User: The target is the LtfC/p132/Gp6 beta-sandwich domain-containing protein: MIGDYGTVFTDMVVRRGQDFTHVFTLTAGQSFVGGTTADFEIYARDRETLLGFWPAASVTTTSVSVQVLAALLDAIPDGAFYTLYVQEPGYPRVAWFEGPVWRKGRA

The starting design is an 82-residue minibinder: SRELERALRALFRQSRRNGRKRVRQVRRETAGASKAEQREAIRAQIELVKRAHRNMQSLILEASGEDPEASLLEFSDEDFLQ

The two are predicted to dock like this:
Amino acid sequence: MIGDYGTVFTDMVVRRGQDFTHVFTLTAGQSFVGGTTADFEIYARDRETLLGFWPAASVTTTSVSVQVLAALLDAIPDGAFYTLYVQEPGYPRVAWFEGPVWRKGRA
Amino acid sequence: SRELERALRALFRQSRRNGRKRVRQVRRETAGASKAEQREAIRAQIELVKRAHRNMQSLILEASGEDPEASLLEFSDEDFLQ
């Protein structure tokens, strides 16, 4: 079960014109039940207003991959908030990773 | 401007693709529910997708100096039922 350590809090960095592509990986020895789904969501600074959601590009037994195109990320304000949700069949949806979105580089 | 138009069209295409995936997922997850419950779950999901799209569209418009409440590209429910 991936909930052994609770939600991981870590920053997401965005740069003007750069896609966000990331692979979130389970700790060695853990695996997802078949049929697991994942959704990547970005909220405004208030952490309440949903700005967008991206179903995982892929979910393997040990990983979740996410892709968000620069065309949309470039409009996301500095200080937004992301959450990666995961749901194994028969279990509640949980926040696996979350944190602030920081714009670095060009404004 | 051409840059604004490209961003709004990119947003529309991505919202549609992601929304269709999410609606298909909800349909699968509710296959064992009553038909009324499934229809409501799908309708609620479509509304969520429409709201997220409007929120992001407003941000793009505002960043470009346009009226953030302008509605340039909108979805119908049918856009997500394919």
């Amino acid at each position: 079960m991936i909930g052994d350590y609770g939600t991981v809090f870590t920053d997401m960095v965005v740069r003007r014109g750069q896609d966000f592509t990331h692979v979130f990986t389970l700790t060695a020895g853990q695996s997802f039940v078949g049929g697991t789904t994942a959704d990547f969501e970005i909220y405004a600074r208030d952490r309440e207003t949903l700005l967008g959601f991206w179903p995982a590009a892929s979910v393997t037994t040990t990983s979740v991959s996410v892709q968000v195109l620069a065309a949309l990320l470039d409009a996301i304000p500095d200080g937004a908030f992301y959450t990666l949700y995961v749901q194994e069949p028969g279990y509640p949806r949980v926040a696996w990773f979350e944190g602030p979105v920081w714009r670095k580089g060009r404004a | 401007s051409r840059e604004l138009e490209r961003a709004l069209r990119a947003l529309f295409r991505q919202s549609r693709r992601n929304g269709r995936k999410r609606v298909r997922q909800v349909r699968r997850e509710t296959a064992g529910a009553s038909k009324a419950e499934q229809r409501e779950a799908i309708r609620a999901q479509i509304e969520l997708v429409k709201r997220a799209h409007r929120n992001m569209q407003s941000l793009i418009l505002e960043a470009s100096g346009e009226d953030p409440e302008a509605s340039l590209l909108e979805f119908s429910d049918e856009d997500f039922l394919q």

Where do they meet?

Advisor: The binder's first helix runs past target Leu72, the strand from Phe53 to Pro55, and Thr37 and Asp39. Its second helix covers target Thr49 to Leu51, Phe53, and the region around Ala75. All structures here are computed models, and every outcome is a prediction drawn from them, not a measurement. Each candidate is compared with its parent, the best design so far.

User: What does mutating binder glutamine 25 to arginine do?

Advisor: It ranks better and becomes the parent. This first-helix position still touches target Thr37, but trades a hydrogen bond there for a salt bridge with target Asp39. That pairing seems to outweigh both the nearby positive charge of target Arg93 and the loss of binder Arg22's bridge to Asp39.

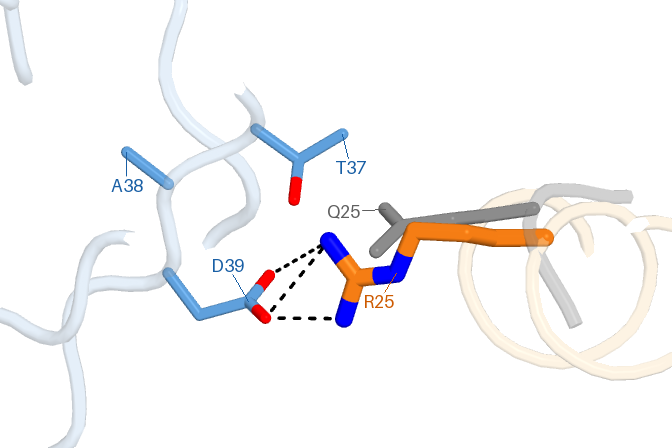
Glutamine 25 (gray) to arginine (orange), with target Thr37 and Asp39 in blue. These views use one predicted model apiece and draw its polar contacts as dashes; the discussion ignores those that don't recur across predictions.

User: And leucine 11 to methionine, in the same helix?

Advisor: The predicted effect is negative, so leucine stays. Both side chains rest against target Leu72, but the more flexible methionine may fit less snugly.

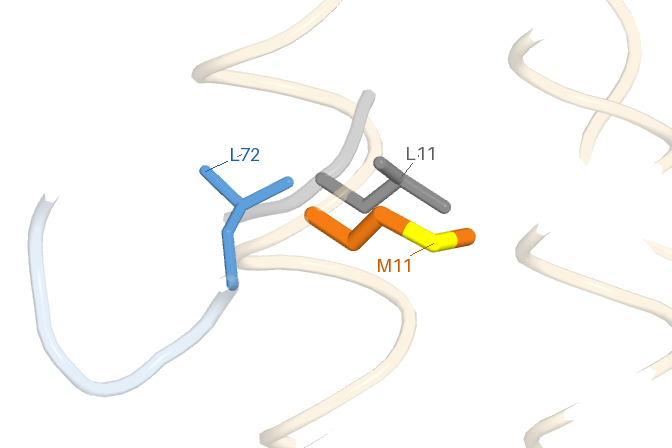
Leucine 11 to methionine, beside target Leu72.

User: What about arginine 25 to histidine with valine 49 to tyrosine?

Advisor: This candidate ranks far worse. In the parent, Arg25 pairs with target Asp39, and second-helix Val49 touches target Phe53. The new complex cannot be modeled reliably, so lost charge and added bulk are only possible causes.

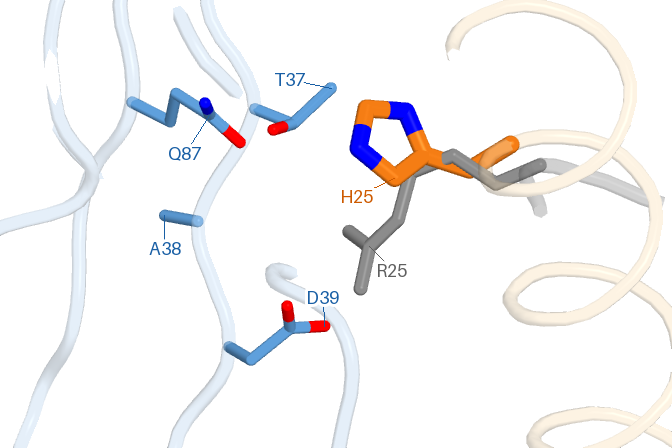
Arginine 25 to histidine, near target Thr37, Asp39 and Gln87.

User: And arginine 25 to methionine alone?

Advisor: It ranks worse. Methionine keeps the contact with target Thr37 but cannot form a salt bridge with Asp39, suggesting that a long side chain needs positive charge here.

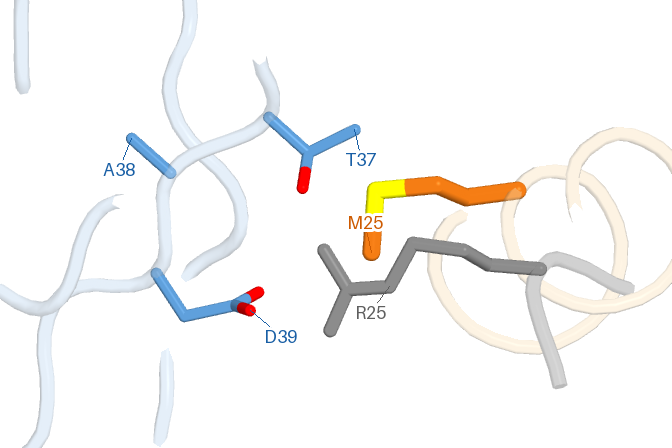
Arginine 25 to methionine, with target Thr37 and Asp39.

User: How does asparagine 18 to methionine fare?

Advisor: Its predicted effect is negative. This first-helix residue gains contact with target Trp54 but gives up its hydrogen bond to the backbone of target Phe53. Binder Gln14 switches its own bond from Trp54 to that backbone, and binder Arg25 leaves target Thr37. A polar side chain probably suits this stretch of strand better.

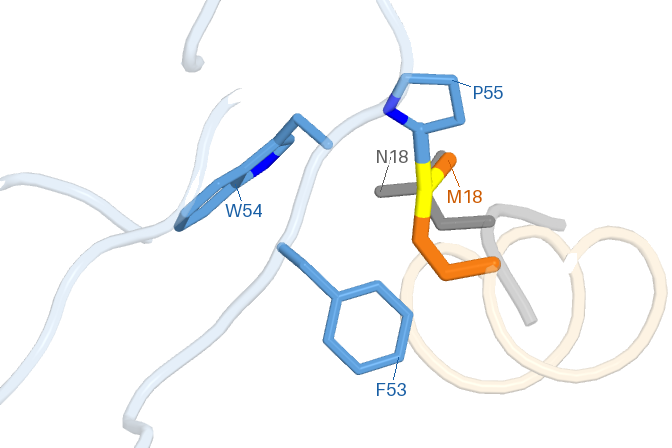
Asparagine 18 to methionine, along target Phe53, Trp54 and Pro55.

User: What of leucine 11 to phenylalanine plus alanine 52 to leucine?

Advisor: The pair ranks far worse, with no dependable placement of the binder. The parent's Leu11 meets target Leu72, while its second-helix Ala52 sits against target Leu50 and Phe53. Either enlargement could crowd the interface.

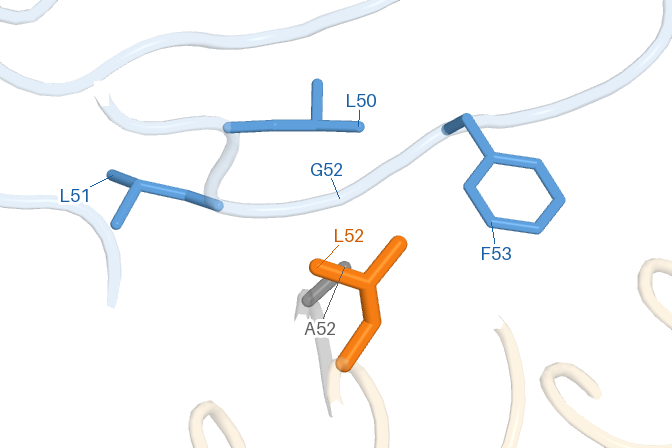
Alanine 52 to leucine, facing target Leu50 through Phe53.

User: And alanine 52 to phenylalanine by itself?

Advisor: That also ranks far worse, and how the chains meet is again uncertain. With only one mutation involved, the likely reading is that target Leu50 and Phe53 leave too little room for a ring.

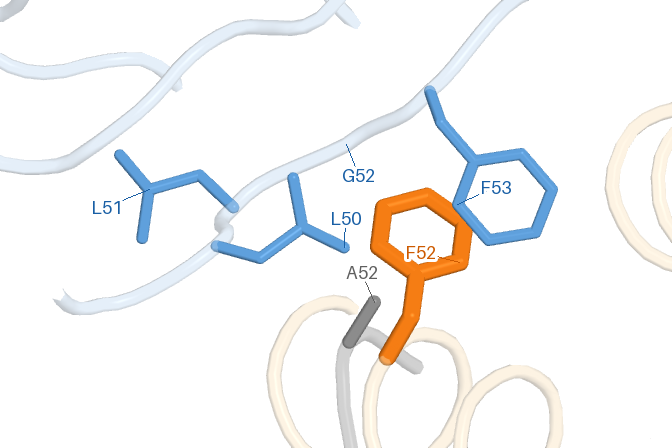
Alanine 52 to phenylalanine, against target Leu50 through Phe53.

User: What happens with alanine 10 to leucine?

Advisor: The predicted effect is positive, and the mutation is kept. Alanine only grazes target Ala71, whereas leucine reaches from the first helix to target Leu69 and Leu72. Covering those hydrophobic side chains apparently more than offsets binder Gln14's lost contact with target Trp54.

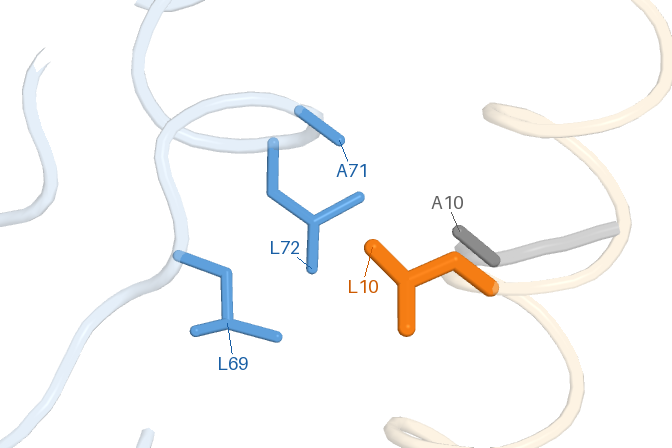
Alanine 10 to leucine, near target Leu69, Ala71 and Leu72.

User: How about serine 15 to methionine with methionine 56 to tryptophan?

Advisor: Together they rank far worse. First-helix position 15 goes from brushing target Phe53 to lying against it. Second-helix position 56 keeps target Ile76 and adds Leu51, Gly52, Trp54 and Leu72, with a hydrogen bond to Leu72's backbone. However, binder Asn55 loses its hydrogen bond to target Leu50, and binder Lys21 and Ala52 leave target Pro55 and Phe53, respectively. Bulk from either mutation may displace the helices.

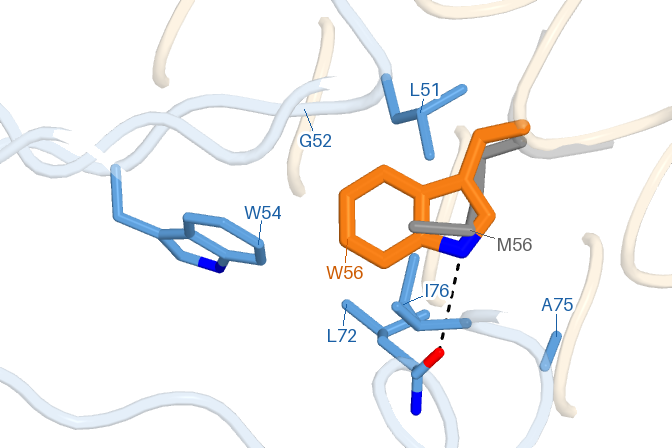
Methionine 56 to tryptophan, among target Leu51, Trp54, Leu72 and Ile76.

User: And alanine 52 to isoleucine with methionine 56 to valine?

Advisor: The predicted effect is strongly negative, and no trustworthy complex emerges. Isoleucine could crowd target Leu50 and Phe53, while valine might fall short of target Ile76, which methionine reaches. Their effects cannot be separated.

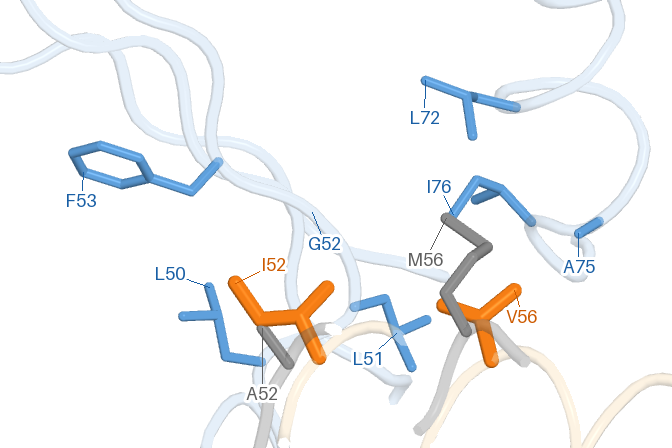
Alanine 52 to isoleucine and methionine 56 to valine, with target Leu50, Phe53 and Ile76.

User: What about glutamine 14 to glutamate with leucine 48 to phenylalanine?

Advisor: This candidate ranks better, and both mutations carry forward. Position 14 touches target Leu72 as before. In the second helix, leucine reaches only target Leu50, whereas phenylalanine also covers Glu41 and Phe53. Binder Arg22 regains its bridge to target Asp39, though binder Asn18 loses its backbone hydrogen bond to the target. The broader ring is a plausible cause, but glutamate may contribute.

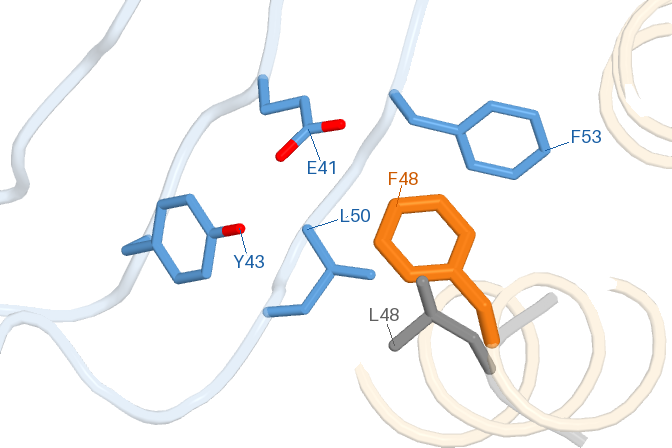
Leucine 48 to phenylalanine, among target Glu41, Tyr43, Leu50 and Phe53.

User: What does lysine 21 to glutamine do?

Advisor: The ranking is essentially unchanged, so the parent stays. Both side chains lean from the first helix onto target Pro55, a contact that seems not to need charge.

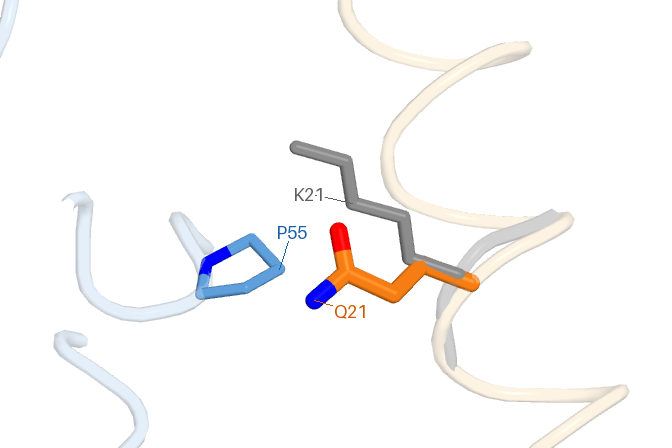
Lysine 21 to glutamine, beside target Pro55.

User: And phenylalanine 12 to arginine with serine 15 to asparagine?

Advisor: The predicted effect is positive, making this the parent. Before and after, position 12 has no lasting contact with the target and position 15 only skims target Phe53. The contacts do not explain the gain from these first-helix mutations.

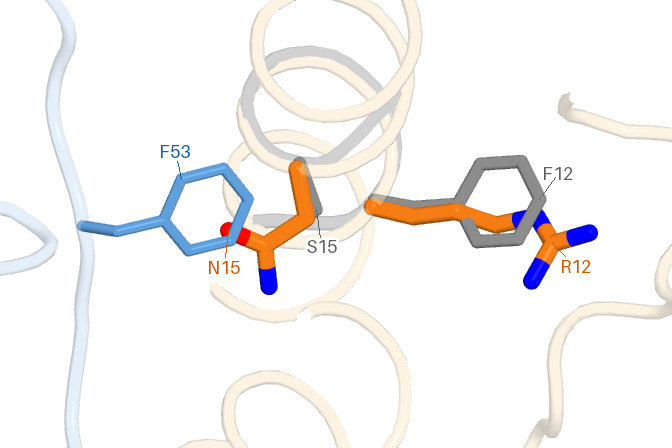
Serine 15 to asparagine and phenylalanine 12 to arginine, with target Phe53.

User: How about phenylalanine 48 to alanine with arginine 54 to glutamate?

Advisor: That ranks worse. Alanine gives up the ring's contacts with target Glu41, Leu50 and Phe53. Binder Arg22 loses its bridge to target Asp39, although binder Asn15 settles against Phe53. Lost packing is the likelier cause, since binder position 54 stays clear of the target, but the charge reversal could matter too.

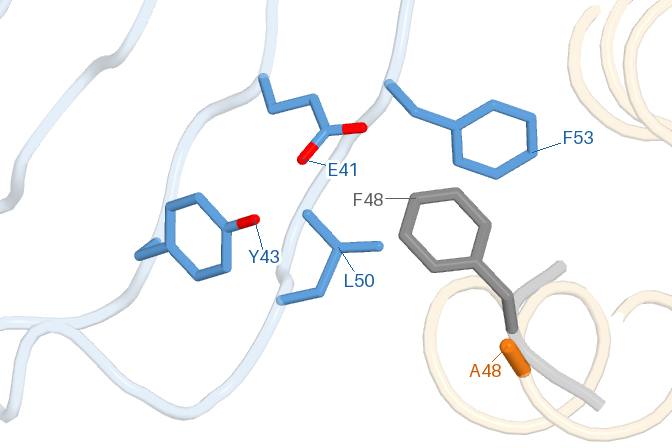
Phenylalanine 48 to alanine, near target Glu41, Leu50 and Phe53.

User: What of leucine 10 to serine plus asparagine 15 to tyrosine?

Advisor: The predicted effect is roughly neutral, and neither is kept. Serine lets go of target Leu69 and Leu72. Tyrosine meets target Gly52, Phe53 and Leu72 and hydrogen-bonds to the backbone of target Leu51. Binder Asn18 also recovers its hydrogen bond, and binder Met56 and Ile60 reach target Ala75. The gains and losses may cancel.

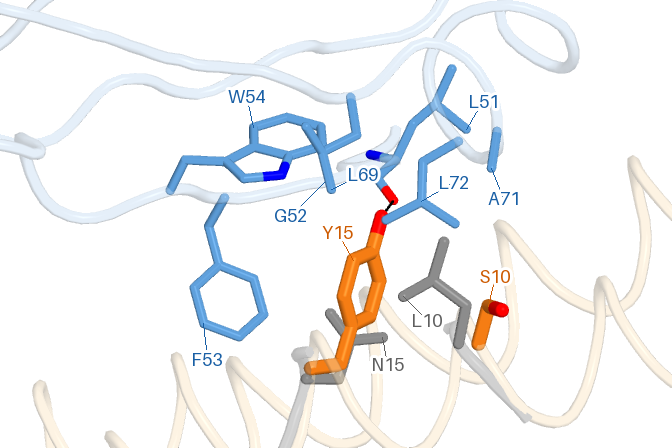
Asparagine 15 to tyrosine and leucine 10 to serine, with target Leu51, Phe53, Leu69 and Leu72.

User: And phenylalanine 48 to lysine?

Advisor: It ranks worse. Lysine keeps target Leu50 and forms a salt bridge with Glu41, but loses Phe53 and approaches the target's positive Arg93. The new charge pair seems a poor substitute for aromatic packing.

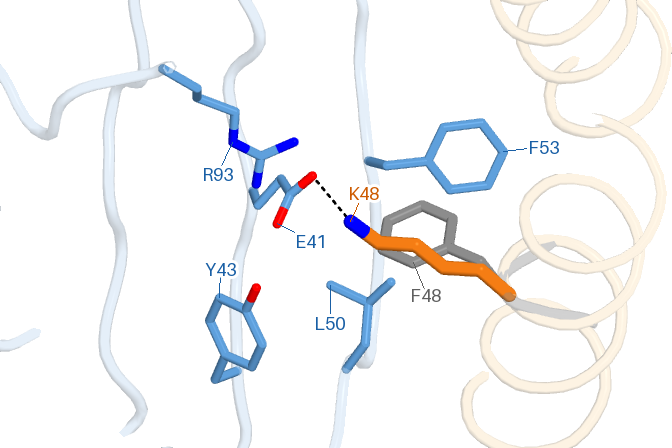
Phenylalanine 48 to lysine, among target Glu41, Leu50, Phe53 and Arg93.

User: What about asparagine 15 to serine with arginine 25 to glutamine?

Advisor: Restoring these starting residues has a strongly negative predicted effect. Position 15 still just brushes target Phe53, while position 25 keeps target Thr37 but loses the bridge to Asp39. That fits the earlier preference for arginine, although either mutation may add to the drop.

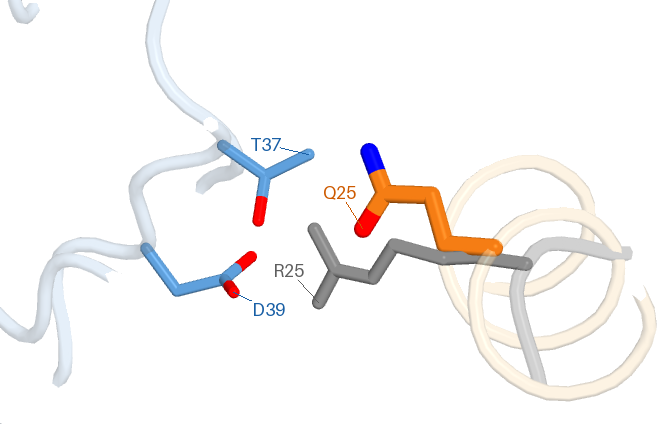
Arginine 25 to glutamine, beside target Thr37 and Asp39.

User: And leucine 11 to isoleucine?

Advisor: This candidate ranks worse. Isoleucine hardly reaches target Leu72, although binder Met56 and Ile60 gain contact with target Ala75. Taken with the methionine result, this suggests that leucine's shape matters beyond its hydrophobicity.

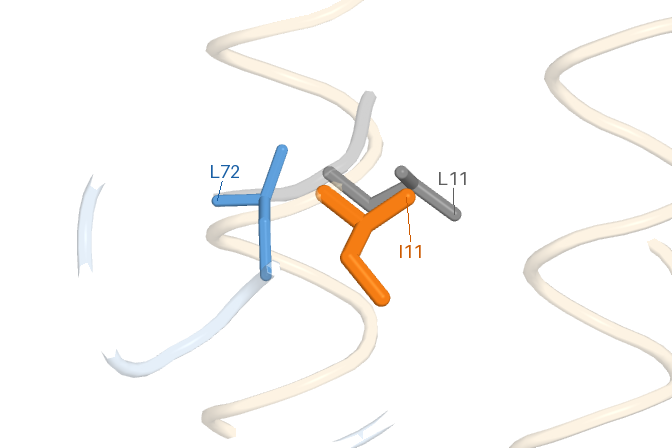
Leucine 11 to isoleucine, beside target Leu72.

User: Which design ranks best overall?

Advisor: The current parent, which ranks far better than the start and has a confidently predicted interface. It carries the new residues Leu10, Arg12, Glu14, Asn15, Arg25 and Phe48: SRELERALRLLRRENRRNGRKRVRRVRRETAGASKAEQREAIRAQIEFVKRAHRNMQSLILEASGEDPEASLLEFSDEDFLQ

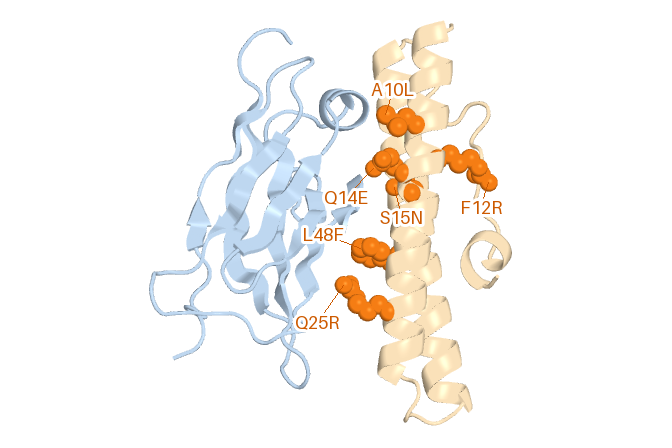
The final complex, with the target pale blue, the binder pale orange and mutated side chains as orange spheres.

User: So what does this target want from a binder?

Advisor: On the binder's first helix, the predictions favor leucines at 10 and 11 against target Leu72, asparagine at 18 along the strand, and arginine at 25 to pair with target Asp39. Binder Arg22 adds salt bridges to target Asp39 and Glu41. On the second helix, they favor an aromatic ring at 48 and a small alanine at 52, both over target Leu50 and Phe53, with binder Val49, Asn55, Met56 and Leu59 completing that face. Binder Arg12, Glu14 and Asn15 each arrive with another mutation, so their individual value is unknown.

The predictions argue against bulk at 52, removing the charge at 25, replacing the ring at 48, and swapping Leu11 even for similar hydrophobic residues. Paired mutations involving 49 or 56 also fare badly, even where they add contacts.